Target: the NUMOD4 motif protein from Bacillus, possibly a single domain of it: MITKDLEGYEGRYEITEDGRVFRKERTVKTKKQDGSVYYQKLKRMELSQSTASGYSTVSLTRNKYPKPTLVHRLVAKTFIPNPENKPQVNHINGVKTDNRVENLEWVTPKENIDHAEENNLRKHYKGTEHANSKLNDEDIRKMRNMFDNGVSQTEISKIFNVGITTIWGIVHRKRWKHVK

Starting minibinder: MLMYLIKVYGKVSPRELKDFIEGMGVMVVEVEAIEENGRILTRIIIAVESKREINRVARELRKRYGPIEVWEIEN

All structures and binding effects described here were predicted by computation, not measured in a laboratory.

## Candidate 1: Asn75Asp

Once Asn75Asp was in the sequence, predicted affinity was higher. The binder's terminal Asn75 had hydrogen-bonded to the backbone of target Lys29, whereas aspartate only grazed target Lys29 and Lys64. Those contacts did not explain the gain, although a negative charge may have suited the lysine-rich surroundings. This candidate became the baseline.

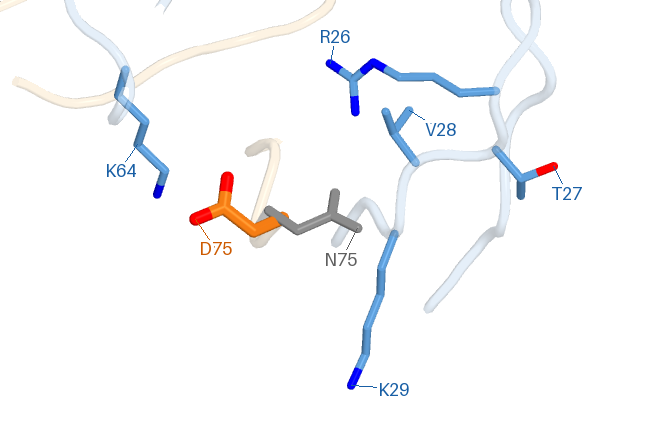
Asn75Asp near target Arg26, Val28, Lys29 and Lys64, with the old side chain in gray, the new one in orange and target residues in blue. These views use one predicted model apiece and draw its polar contacts as dashes; the text goes by what most predictions agree on, which may be fewer bonds.

## Candidate 2: Met3Tyr

With Met3Tyr engineered into the binder, the target was predicted to find it a far looser partner. Met3, in the binder's first strand, had rested against target Thr61 and Lys64. The tyrosine variant could not be placed reliably, so a poor fit of the rigid ring in place of flexible methionine was only a guess. Met3 stayed.

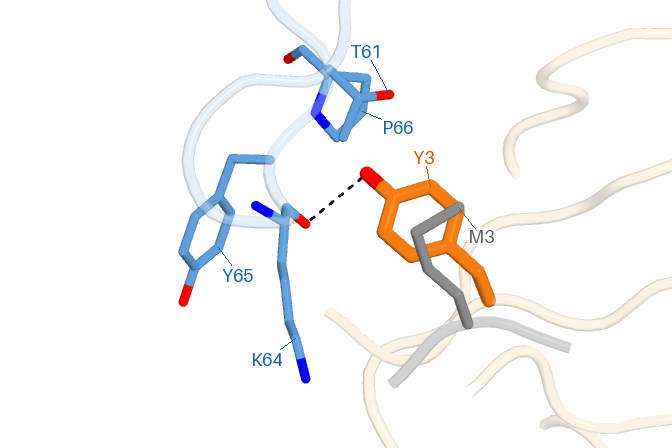
Met3Tyr beside target Thr61, Lys64, Tyr65 and Pro66.

## Candidate 3: Glu32Gly

The binder bearing Glu32Gly outperformed the baseline in the predictions. Glu32, in the second strand, had formed a salt bridge with target Arg23 and touched target Met45, while glycine made no lasting contact. Elsewhere, binder Glu69 gained a salt bridge to target Lys32 and binder Trp71 reached target Gln40, though contacts with target Arg23, Leu42 and Thr61 were lost. Removing the side chain may have let the binder settle more favorably. The substitution was carried forward.

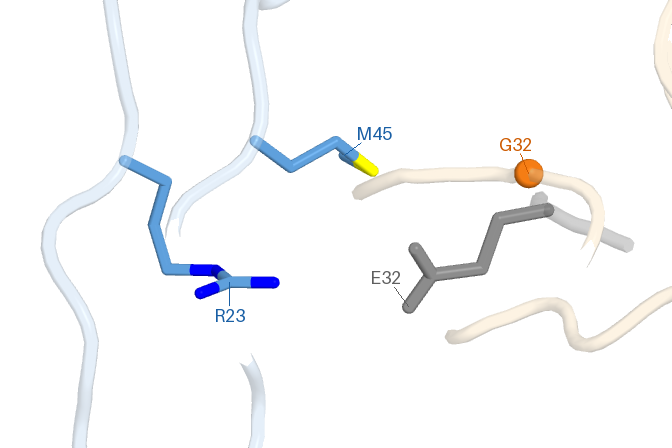
Glu32Gly beside target Arg23 and Met45.

## Candidate 4: Met27Thr

As far as predicted binding went, Met27Thr was about neutral. Met27, in the second strand, had lain against target Tyr65 and Pro66, and the shorter threonine reached only Pro66. Binder Met3 regained target Thr61, and binder Asp75 made a backbone hydrogen bond with target Arg26. Either the Tyr65 contact mattered little or these gains offset it. The baseline kept Met27.

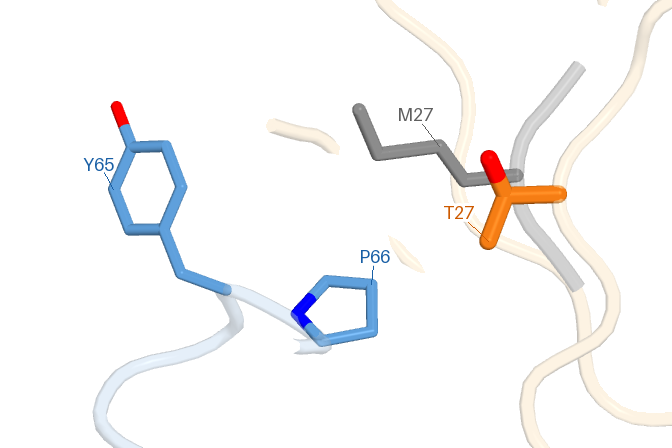
Met27Thr beside target Tyr65 and Pro66.

## Candidate 5: Arg43Pro

Arg43Pro lowered the computed affinity. Binder Arg43, in the third strand, had sat close to the like-charged target Arg23. Proline removed that pairing and touched target Met45, but binder Met1, Leu5 and Glu30 all lost or changed partners. Proline lacks a backbone NH and fits strands poorly, which may have outweighed any relief from repulsion. Arg43 was retained.

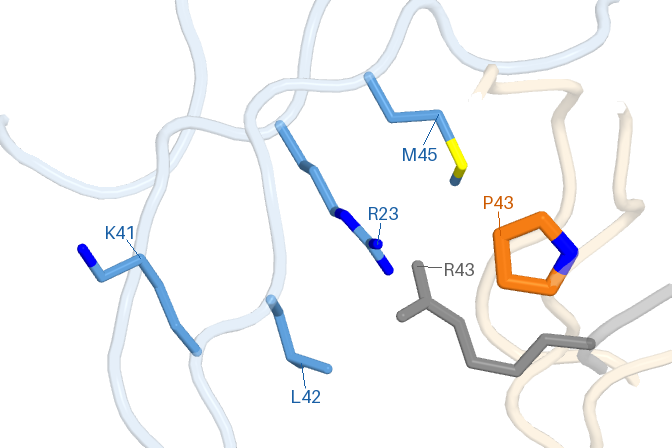
Arg43Pro among target Arg23, Lys41, Leu42 and Met45.

## Candidate 6: Asp75Leu

The target was expected to find the Asp75Leu binder a looser partner. In the current baseline, Asp75 lay against target Val28 and Lys29 and hydrogen-bonded to the Lys29 backbone. Leucine instead paired its backbone with target Lys64, and binder Glu74 lost its backbone pairing with target Lys29. A bulky, nonpolar terminus may have pulled the adjoining strand out of line. The substitution was dropped.

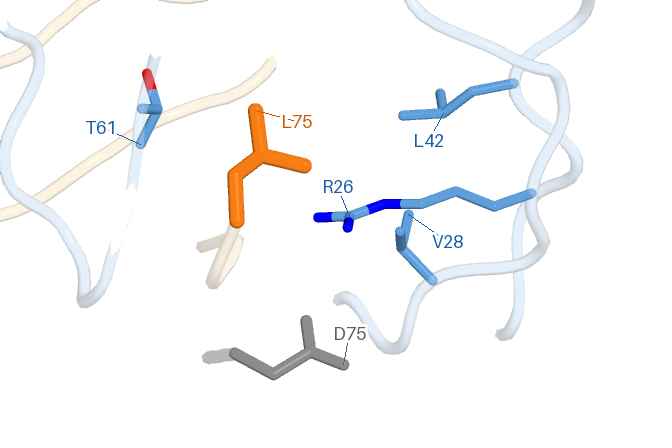
Asp75Leu near target Arg26, Val28, Leu42 and Thr61, with the old binder superimposed on the new pose.

## Candidate 7: Met3Tyr

Met3Tyr, now in a binder carrying Gly32, underperformed the baseline by a wide predicted margin. Methionine had touched only target Lys64, while tyrosine also reached target Thr61. However, binder Val29 and Ala47 both came away from target Pro66. The ring may have made room for itself at the expense of that nonpolar patch. Met3 again stayed.

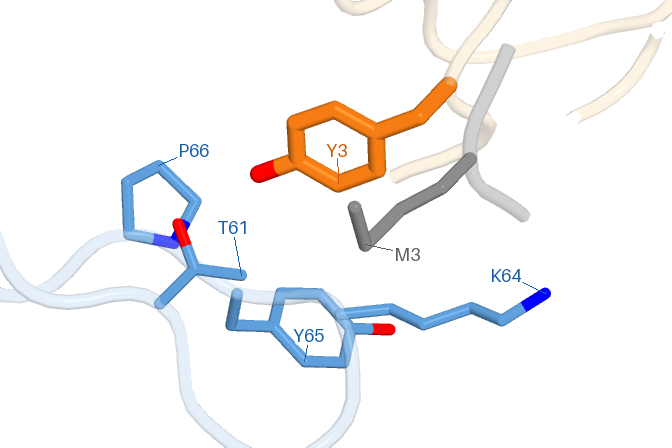
Met3Tyr with target Thr61, Lys64, Tyr65 and Pro66.

## Candidate 8: Ile73Ala

For modelled binding, Ile73Ala was strongly detrimental. Ile73, in the binder's fourth strand, had made a backbone hydrogen bond with target Lys64, and the alanine variant had no dependable placement. Alanine can make the same backbone bond, so the loss more likely reflected isoleucine's nonpolar bulk or its preference for strands. Ile73 was kept.

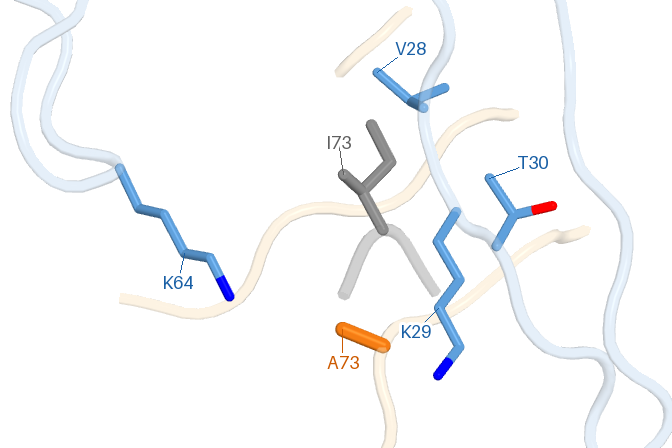
Ile73Ala near target Val28, Lys29, Thr30 and Lys64, with the variant superimposed on the earlier design's pose.

## Candidate 9: Asp75Gly

With Asp75Gly in the sequence, predicted affinity was essentially unchanged. Glycine gave up aspartate's contact with target Val28 and its hydrogen bond to target Lys29, only brushing target Arg26 and Lys29. The charge thus appeared dispensable, and leucine's earlier penalty probably came from what it added. The baseline retained Asp75.

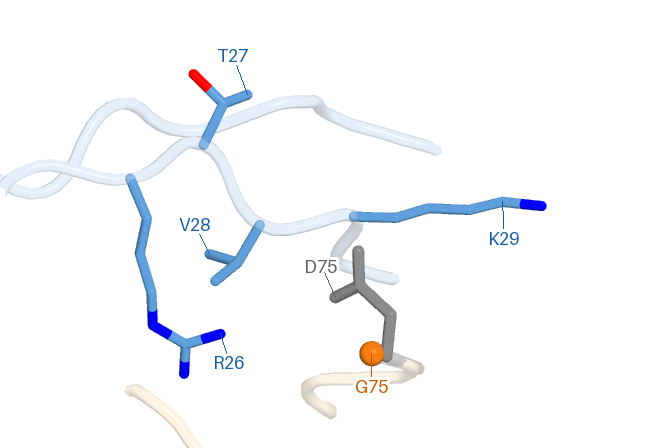
Asp75Gly near target Arg26, Thr27, Val28 and Lys29.

## Candidate 10: Ile73Glu

Engineering in Ile73Glu made the binder a much looser partner in the calculations. Ile73 had bonded through its backbone to target Lys64, but no trustworthy arrangement emerged with glutamate. Together with the alanine result, this suggested a need for a branched, nonpolar residue, even near so many positive target side chains. The baseline stood.

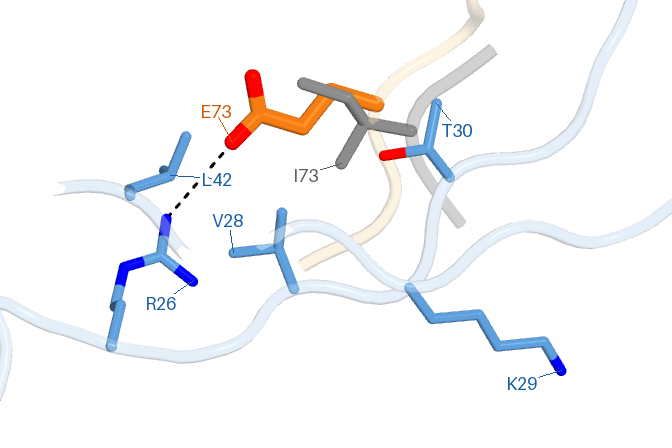
Ile73Glu near target Arg26, Val28, Lys29, Thr30 and Leu42.

## Candidate 11: Leu5Phe

The binder bearing Leu5Phe was predicted to fall far short of the baseline. Leu5, in the first strand, had touched target Gln40. Phenylalanine kept that contact and added target Leu42, while binder Trp71 lost Gln40. The larger ring may have crowded its neighbors, but the contacts did not account for so large a drop. Leu5 remained.

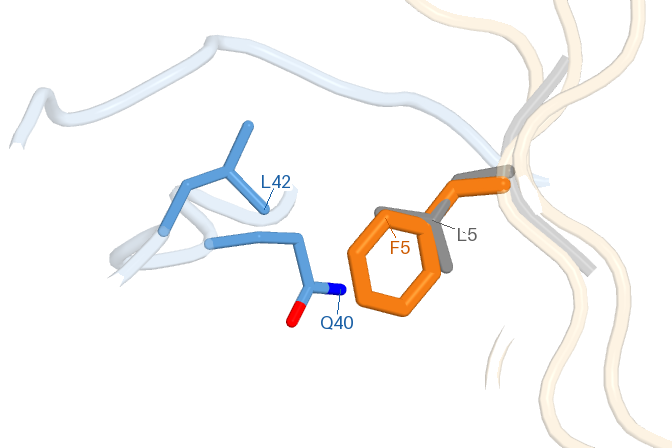
Leu5Phe beside target Gln40 and Leu42.

## Candidate 12: Trp71Tyr

In terms of predicted binding, Trp71Tyr was beneficial. Trp71, in the fourth strand, had spanned target Thr30, Lys32, Tyr38 and Gln40, of which tyrosine kept Thr30 and Gln40. The binder also moved on the target. Its helix residue Arg15 hydrogen-bonded to the backbone of target Gln49, and its Val29 left target Pro66 for contact and a backbone hydrogen bond with target Thr61. Binder Met1 and Leu5 lost target Tyr65 and Gln40, respectively. The smaller ring may have permitted this new seating. This candidate became the baseline.

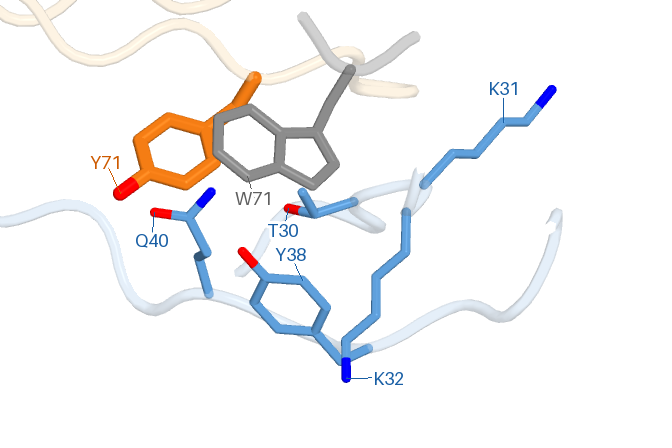
Trp71Tyr among target Thr30, Lys31, Lys32, Tyr38 and Gln40.

## Candidate 13: Glu74Leu

Once Glu74Leu was introduced, predicted affinity fell. Glu74, in the fourth strand, had paired backbones with target Lys29 and formed a salt bridge with target Lys31. Leucine kept the pairing and touched both lysines and target Thr30, but could not form the bridge. The binder also moved, losing its links to target Gln49 and Thr61 through Arg15 and Val29. Nonpolar contact seemed a poor replacement for charge here, and Glu74 stayed.

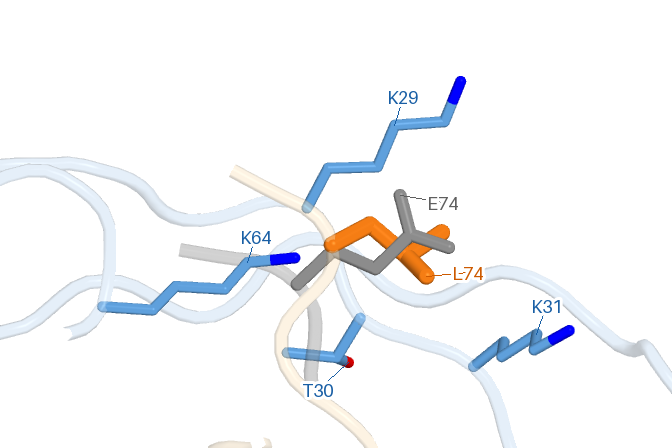
Glu74Leu beside target Lys29, Thr30, Lys31 and Lys64.

## Candidate 14: Glu72Lys

Given Glu72Lys, the target was predicted to find the binder a far looser partner. Glu72, also in the fourth strand, had paired backbones with target Lys31 and rested against it. Lysine kept only the pairing, and the binder's Arg15 and Val29 again lost their contacts as it repositioned. Repulsion from the target's lysine-rich strand was a plausible cause. The substitution was not kept.

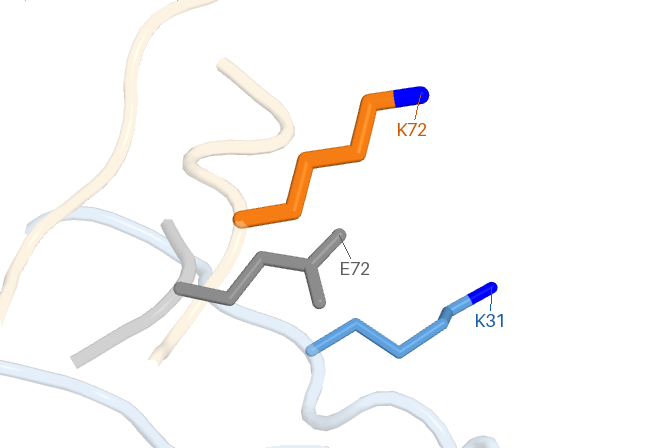
Glu72Lys beside target Lys31.

## Candidate 15: Glu74Tyr

The binder bearing Glu74Tyr greatly underperformed the baseline in the predictions. Tyrosine preserved the backbone pairing with target Lys29, but traded glutamate's salt bridge to target Lys31 for a hydrogen bond and no longer lay against Lys29. The binder shifted, and its Arg15 and Val29 contacts were lost. As with leucine, the missing negative charge probably mattered, perhaps compounded by ring bulk. Glu74 was retained.

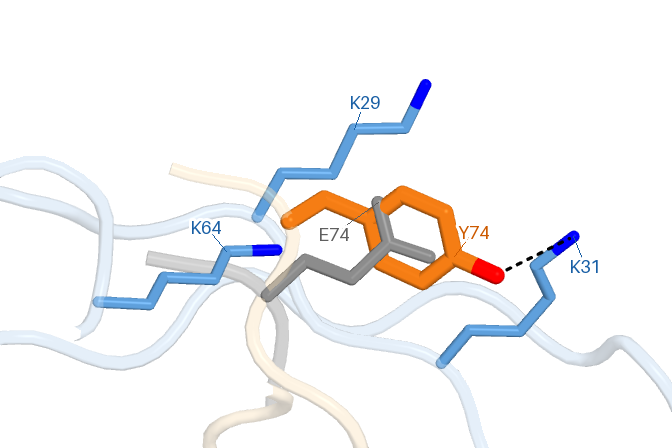
Glu74Tyr beside target Lys29, Lys31 and Lys64.

## What the predictions favored

The best design was candidate 12, which carried Glu32Gly+Trp71Tyr+Asn75Asp. Its interface was modelled with confidence, and its predicted binding was far better than that of the starting binder.

Final sequence: MLMYLIKVYGKVSPRELKDFIEGMGVMVVEVGAIEENGRILTRIIIAVESKREINRVARELRKRYGPIEVYEIED

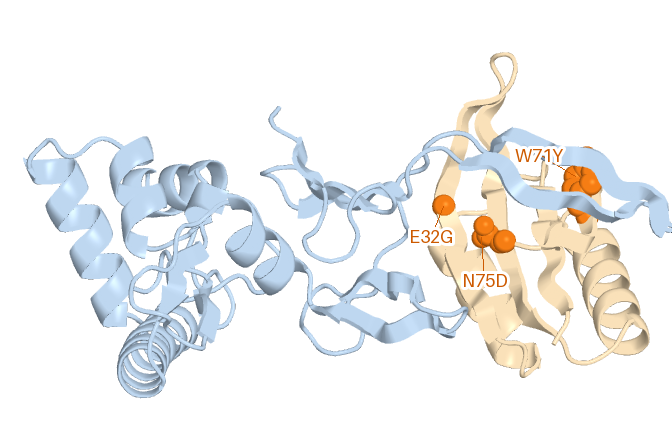
The final complex, with the target in pale blue, the binder in pale orange and side chains that differ from the start as orange spheres.

The predictions favored a fourth binder strand running along target Val28 to Lys31, with alternating side-chain chemistry. Glutamates at binder positions 72 and 74 met the target's lysines, while their backbones paired with Lys31 and Lys29. Binder Ile73 covered target Val28 and Thr30, and Tyr71, preferred over tryptophan, met target Thr30 and Gln40. At binder position 75, aspartate formed a salt bridge with target Arg26 in the final model, though glycine had served about as well in an earlier baseline.

The binder's second strand supplied further contacts, with Val29 at target Thr61, Glu30 at target Arg26 and Met45, and Val31 pairing backbones with target Ser48, although none of these three was varied. Glycine was favored over glutamate at binder position 32, and position 27 tolerated methionine or threonine.

The models argued against aromatic rings at binder positions 3 and 5, proline at 43, a positive charge at 72, alanine or glutamate at 73, loss of the negative charge at 74, and leucine at 75.